Scientist: The target is the minor capsid protein from Carnobacterium, with this sequence: MDFYESLSKFLTDNLVLTSINDRILFEPSFNNDKDISILDAPSSNDSRYYNTDTTYHLVVQILVKNTNQHTAYQESMQIYQLLDMLPIMKDGKLLTIKSENSSFIFNSSEGYTLPRKIEKTEHDAYIYSMLIKASILIKK

The starting binder is an 88-residue miniprotein: DEEEEAFAREMYKAMKRSPKAREIFHNLMVEYAQRKTGATELDMTLEDINFLFERTDDEEDLVRFLRKLAGPLLENFSDAELAALVNQ

A model of the two together, with the target as the first chain:
């Protein structure tokens, strides 16, 4: 199930994100002036992991790191606002998160916790953190 | 917002009970795309929609999905076209 990879592609296809170094990471940033990371949520409730055979309710953390605080904030808000709306028909296009290997069907996503500054690193980089909820249907 | 919620729940009822309603819904979405960009297909297929409505456990997941799409449908299609969907 390639949800994180599919979410990464969706973001890069639909937003101009200057806080990406080489690629969106699936681990915390280390020693870079900028990165965007997609991580498992720091904590979860039992009801949110009460998956059936086919339905998963996910909470993901997205971190935006940049030495330019305005950029970190603006790009974090752009990500949050886009994911809060999905799926959406916009200008004749259905914006949805599509699996590259057909392992899931995206139902919806929404913002859970707005982007907030969580730290300033020793290299004067700012990190904004958000939580996004997503619902997906697993193909078995 | 209240109109969109009500319409989403009407679509849910029709699409849960009727594969034809799912087909009409998909056709309206394709027609919307064709009117705006000339597209002939969407990334979400009728098979995807059937799978969603057949396999999703939680009614509110499906209503939420439809609620997000209700506005474009209400804005761009006639009452007669929308009635064809919800009256299935």
């Amino acid at each position: 199930m390639d949800f994180y990879e599919s979410l990464s592609k969706f973001l890069t296809d639909n937003l101009v994100l200057t806080s990406i170094n080489d690629r969106i990471l699936f681990e915390p940033s280390f020693n870079n002036d900028k990165d965007i990371s997609i991580l498992d949520a720091p904590s979860s409730n039992d009801s949110r992991y009460y998956n059936t055979d086919t339905t998963y309710h996910l909470v993901v953390q997205i971190l935006v790191k940049n030495t330019n605080q305005h950029t970190a904030y603006q790009e974090s808000m752009q990500i949050y606002q886009l994911l809060d709306m999905l799926p959406i028909m916009k200008d004749g296009k259905l914006l949805t998160i599509k699996s590259e290997n057909s392992s899931f069907i995206f139902n919806s996503s929404e913002g859970y916790t707005l982007p907030r500054k969580i730290e300033k690193t020793e290299h004067d980089a700012y990190i904004y953190s958000m939580l996004i909820k997503a619902s997906i249907l697993i193909k078995k | 917002d209240e109109e969109e919620e009500a319409f989403a729940r009407e679509m849910y009822k029709a699409m849960k009970r009727s594969p034809k309603a799912r087909e009409i819904f998909h056709n309206l979405m394709v027609e919307y795309a064709q009117r705006k960009t000339g597209a002939t297909e969407l990334d979400m297929t009728l098979e995807d929609i059937n799978f969603l409505f057949e396999r999703t456990d939680d009614e509110e997941d499906l209503v939420r999905f439809l609620r997000k799409l209700a506005g474009p449908l209400l804005e761009n299609f006639s009452d007669a076209e929308l009635a064809a969907l919800v009256n299935q």

Colleague: Every structure and every effect on binding here is a computational prediction, not a measurement.

Scientist: What does K68→M do in the binder?

Colleague: It is predicted to be deleterious, so the starting design remains the current lead. K68, in helix 4, hydrogen-bonds to the backbone of target D84, L86 and S109. Methionine rests against target M85 and P87 but cannot donate those bonds, and losing them without a replacement probably explains the drop.

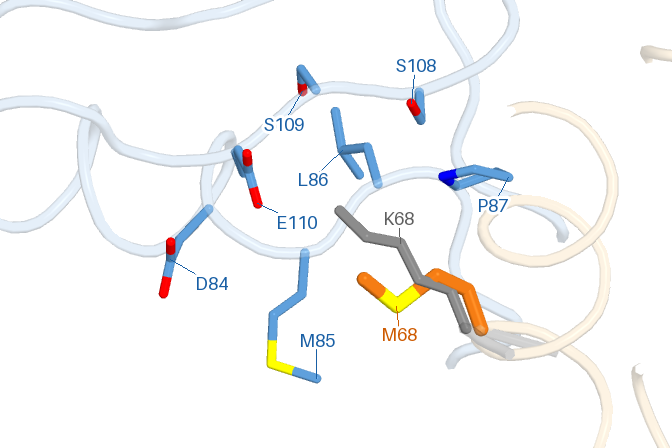
Binder swap K68→M, with the old side chain gray, the new one orange, and target residues including D84, L86 and S109 blue. The close-ups each come from a single predicted structure, whose polar contacts are dashed; the text counts only contacts that most of the models share.

Scientist: And K68→V?

Colleague: That mutant ranks far lower. Valine touches target P87, I88 and M89, but again the backbone bonds go unreplaced. Its branching close to the backbone also suits helices poorly, which may add to the cost.

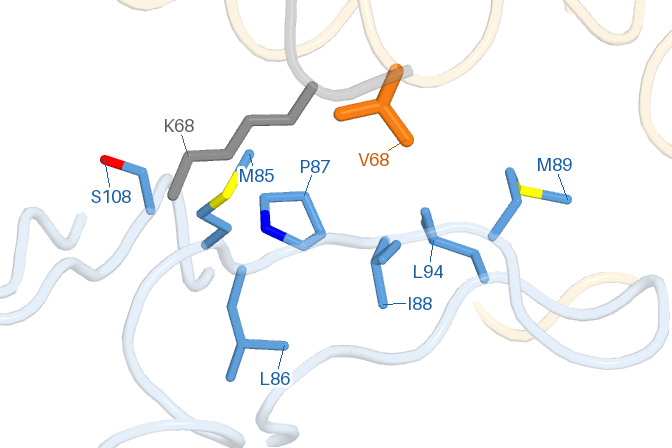
K68→V beside target P87, I88 and M89.

Scientist: What about D61→T, in the same helix?

Colleague: It ranks lower. Binder D61 forms a hydrogen bond with target H57 and a backbone hydrogen bond with target N107. Threonine touches both residues but bonds to neither, which suggests that filling the space is not enough.

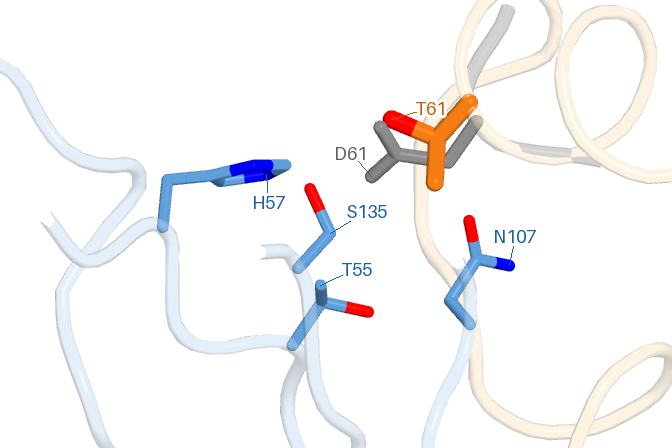
D61→T with target H57 and N107.

Scientist: How does K68→E fare?

Colleague: It is predicted to be beneficial and becomes the current lead. Glutamate also gives up lysine's bonds, lying against target M85 and I88. This time, though, binder R64 bonds to the backbone of target L86 and S109 and forms a salt bridge with target E110. The charge reversal may help position that arginine, one helical turn away, to take over lysine's job.

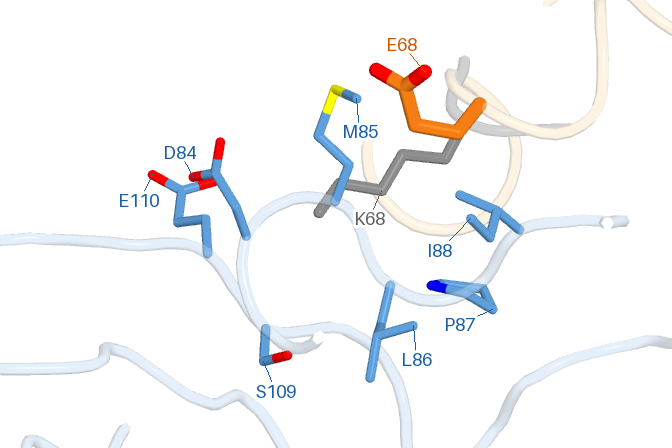
K68→E near target M85, I88, S109 and E110.

Scientist: With E68 in place, what does R55→I do?

Colleague: The mutant ranks below the current lead. Either side chain reaches target L137 from helix 3, so the direct contact doesn't explain it. The cost may lie elsewhere: binder D61 loses its backbone bond with target N107, and binder R64 its bond to target L86.

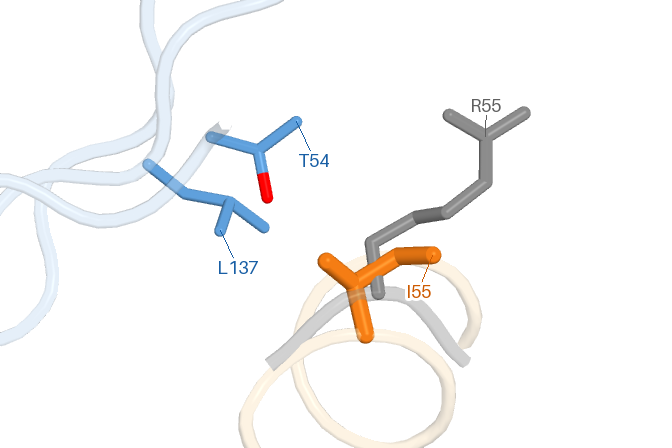
R55→I beside target T54 and L137.

Scientist: And F65→M, in helix 4?

Colleague: That is predicted to be strongly deleterious. The phenylalanine spans target P87 and N107, whereas methionine here reaches only P87. Binder R64 also loses its bond to target L86, and binder E68 its contact with target I88, so in this background the ring may steady its neighbours.

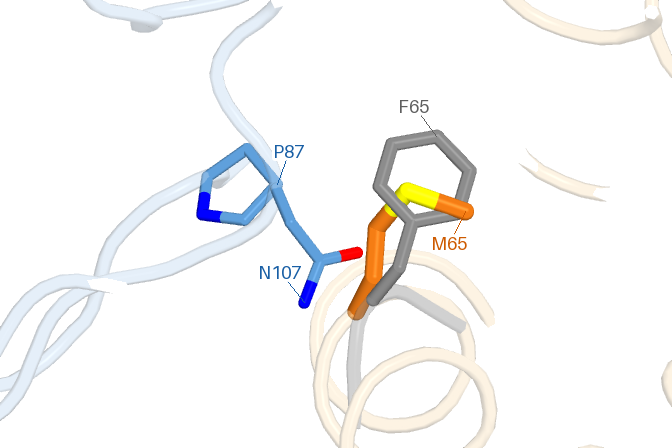
F65→M with target P87 and N107.

Scientist: What happens with A33→R?

Colleague: It ranks far lower, and the binder cannot be placed reliably on the target. A33, in helix 2, only grazes target M89 and G92. There may be too little room for a long, charged arginine, but there is no dependable structure to check that against.

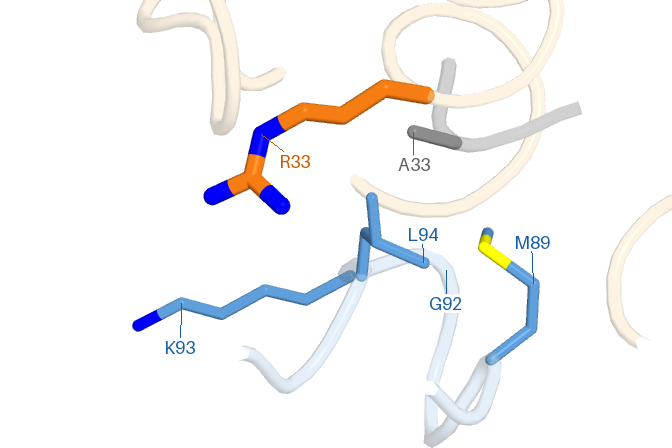
A33→R near target M89, G92 and L94.

Scientist: How about D61→H?

Colleague: This swap is predicted to be strongly deleterious, and the arrangement of the complex is uncertain. Histidine is bulkier than aspartate and lacks its negative charge, so it plausibly cannot reproduce the bonds with target H57 and N107.

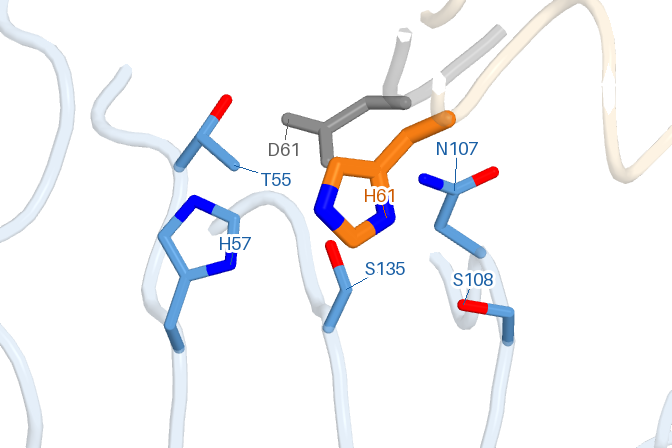
D61→H beside target H57, N107 and S135.

Scientist: And R55→Y?

Colleague: It is predicted to be neutral, so R55 stays. Tyrosine keeps the contact with target L137 and adds one with target D53, while binder L42 meets target L94. Positive charge seems dispensable here. Given the isoleucine result, a long side chain with a polar end may be what suits.

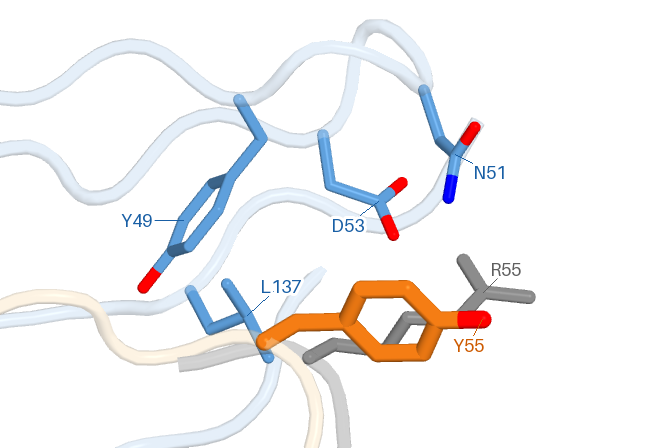
R55→Y with target D53 and L137.

Scientist: What does L52→T do, also in helix 3?

Colleague: It ranks far lower, with no trustworthy model of the complex. Binder L52 sits against target L137, one leucine on another. Threonine is shorter and partly polar, so it probably covers that hydrophobic spot poorly.

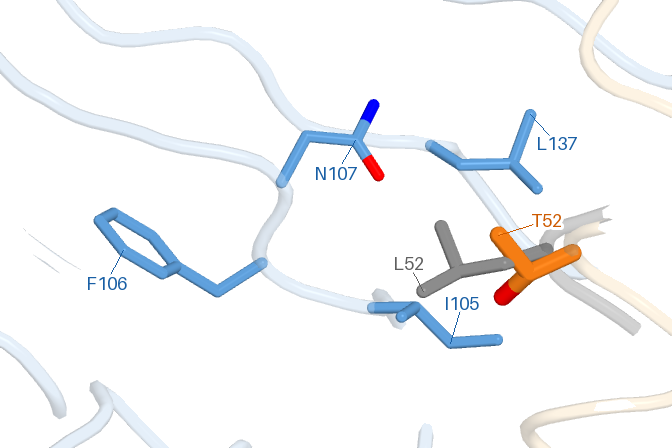
L52→T near target I105, N107 and L137.

Scientist: And L52→Y?

Colleague: Also far lower, and again the binder's placement is unresolved. Tyronine-sized bulk aside from leucine's shape seems unhelpful: tyrosine's rigid ring and hydroxyl may be hard to accommodate beside target L137.

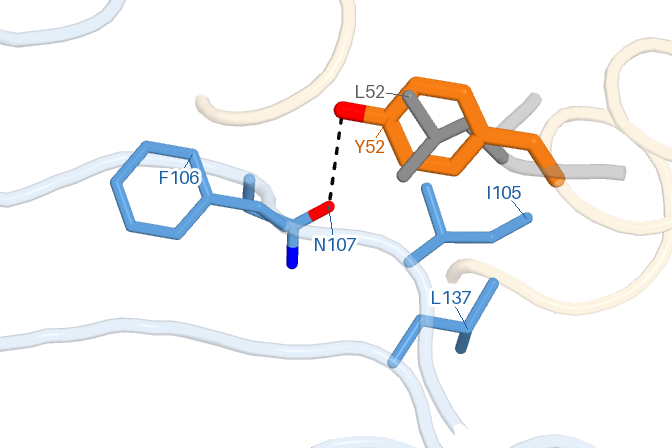
L52→Y near target I105, F106 and L137.

Scientist: What about the neighbouring swap, F51→L?

Colleague: It ranks higher, making K68→E/F51→L the current lead. Binder F51 touches target I105, L137 and K139, while leucine keeps only I105. The contacts alone don't explain the gain. Leucine favors helices and may simply fit more comfortably against the target's strands.

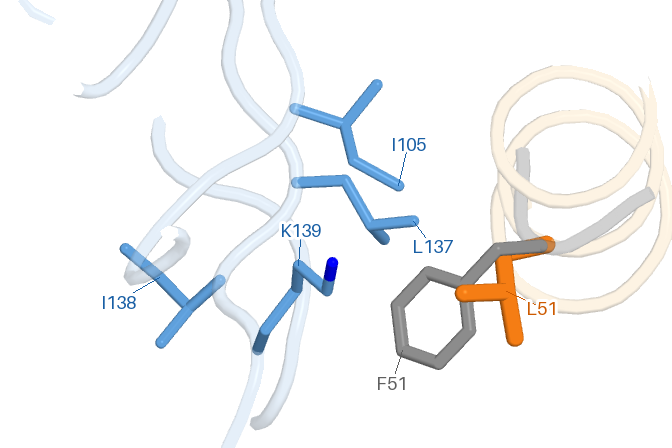
F51→L with target I105, L137 and K139.

Scientist: How does P72→F do on that background?

Colleague: It is predicted to be beneficial and joins the current lead. Both residues contact target M89 from helix 4. An aromatic ring offers methionine a broader surface, and replacing proline restores a backbone NH that can support the helix. Either effect could contribute.

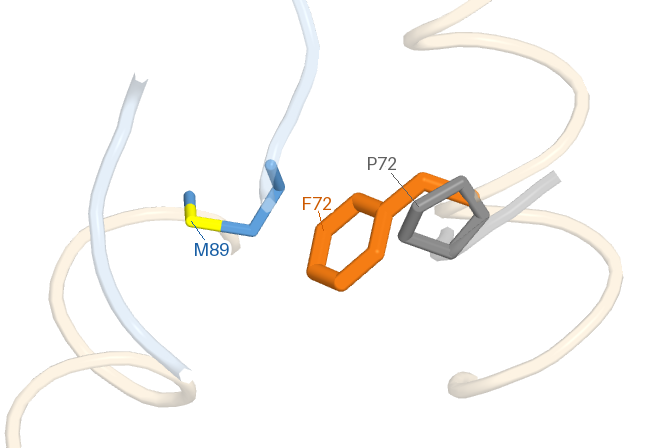
P72→F beside target M89.

Scientist: With L51 and F72 in the binder, what does F65→M do?

Colleague: Now it is predicted to be neutral, and F65 is retained. Methionine reaches both target P87 and N107 this time, as the ring does. Binder M44 also gains contacts with target P87 and L94, and binder L52 with target I105. The cost of this swap appears to depend on the surrounding interface.

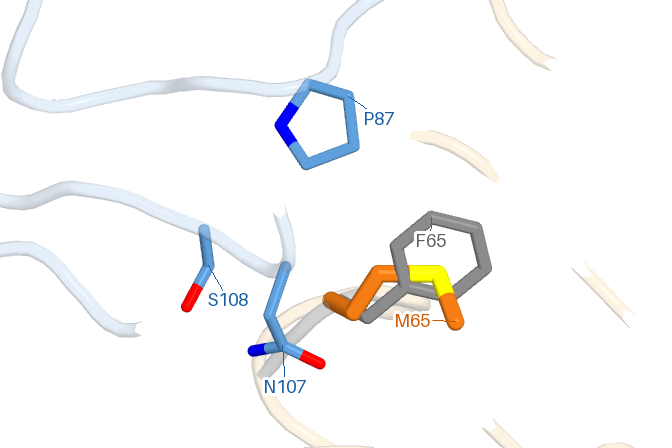
F65→M near target P87, N107 and S108.

Scientist: And A33→T?

Colleague: It ranks about level with the current lead, which keeps alanine. Where A33 just brushes target G92, threonine rests against it and hydrogen-bonds to its backbone. A small residue seems to fit, but the new bond may only repay the cost of taking the hydroxyl out of water.

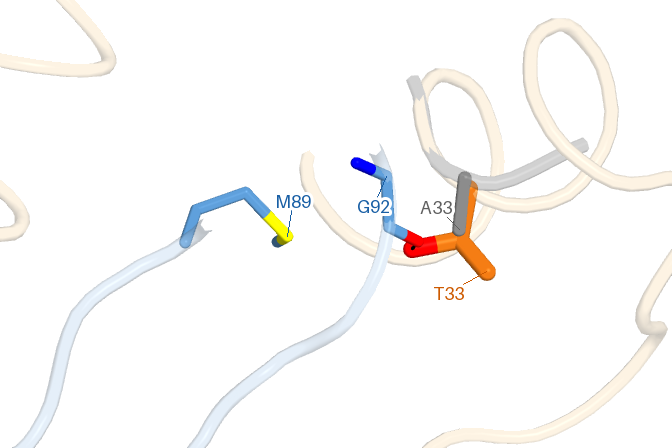
A33→T with target M89 and G92.

Scientist: What does L52→T do in the current lead?

Colleague: It ranks lower. L52 now contacts target N107 and L137, whereas threonine scarcely reaches them or target I105. Binder D61 also loses its backbone bond with N107, so leucine's packing may support that nearby polar contact.

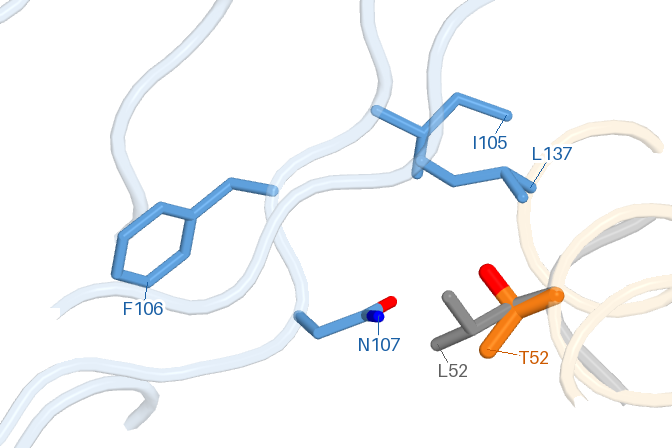
L52→T beside target I105, N107 and L137.

Scientist: And L52→G?

Colleague: That is predicted to be strongly deleterious. Without a side chain, only a faint contact with target L137 remains, and binder D61 again loses its bond with target N107. Glycine probably leaves a gap and may loosen helix 3 too.

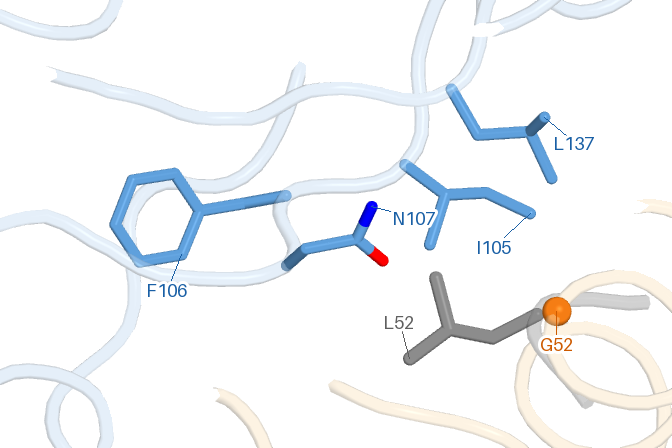
L52→G with target N107 and L137.

Scientist: How about L52→F?

Colleague: The mutant ranks lower, so leucine stays. Phenylalanine keeps target N107 and L137 and adds target I105 and F106, so lost contact is not the explanation. Together with tyrosine, it suggests that an aromatic ring is the wrong size or shape for this spot.

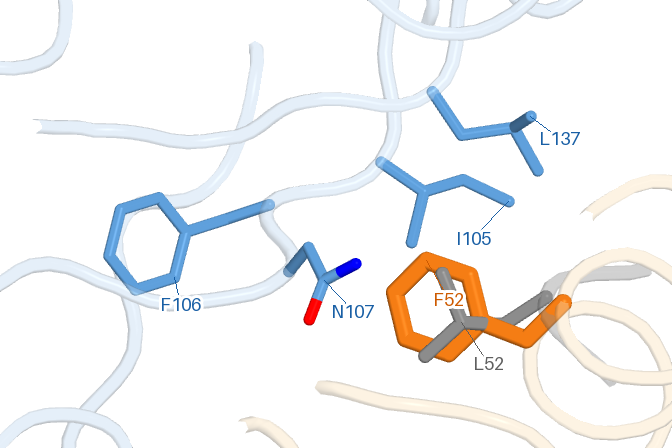
L52→F among target I105, F106, N107 and L137.

Scientist: What happens with M44→S?

Colleague: It is predicted to be deleterious. M44, in the binder loop between helices 2 and 3, lightly touches target L94, I105 and F106, while serine skims target L94 and K98. Binder Y32 loses target M89 and binder D43 loses target K98, although binder L69 gains target L94. Methionine may help indirectly, by holding the loop in position.

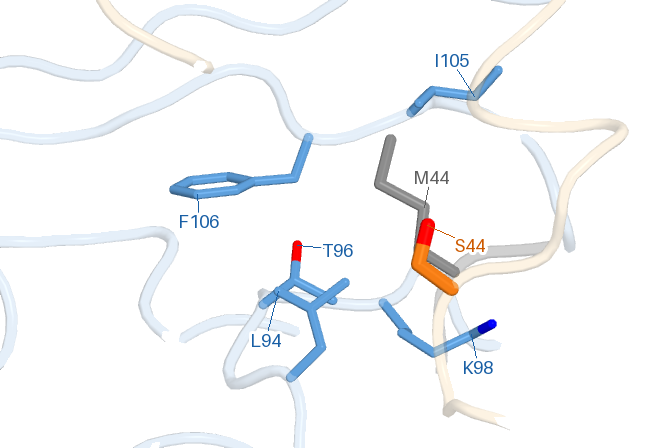
M44→S near target L94, K98, I105 and F106.

Scientist: Which design is best overall?

Colleague: K68→E/F51→L/P72→F, which ranks far above the start and has a confidently predicted interface. Its sequence is: DEEEEAFAREMYKAMKRSPKAREIFHNLMVEYAQRKTGATELDMTLEDINLLFERTDDEEDLVRFLRELAGFLLENFSDAELAALVNQ

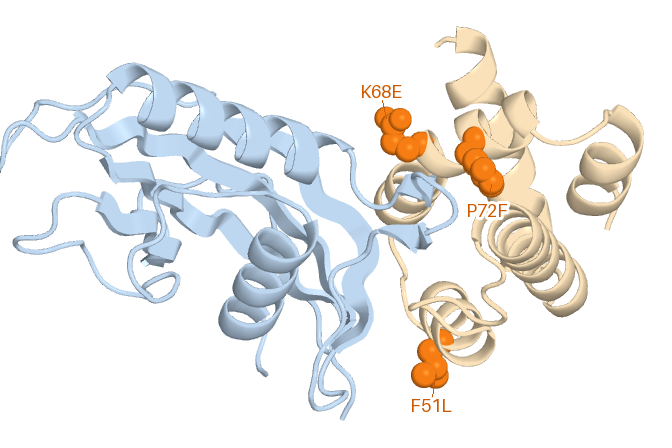
The whole final complex, with the target pale blue, the binder pale orange, and side chains that differ from the start as orange spheres.

Scientist: So what does this target want from a binder?

Colleague: The predictions favor leucines at binder positions 51 and 52, covering target I105, N107 and L137, beside a salt bridge from binder D48 to target K139. Binder position 55 accepts arginine or tyrosine against target L137. The target's hydrophobic stretch from P87 to M89 is met by binder F65, L69 and F72, with M29 and Y32 joining from helix 2. Phenylalanine is preferred to proline at 72, while methionine at 65 is tolerated only in the background carrying L51 and F72.

For polar contacts, they favor binder D61 bonding with target H57 and N107, and binder E68 alongside R64. In the final model, that arginine bonds to the backbone of target D84 and S109 and pairs with target E110.

On the binder, they argue against glycine, threonine or aromatic rings at 52, threonine or histidine at 61, methionine or valine at 68, isoleucine at 55 and serine at 44. At position 33, facing target G92, they favor a small residue such as alanine or threonine over arginine.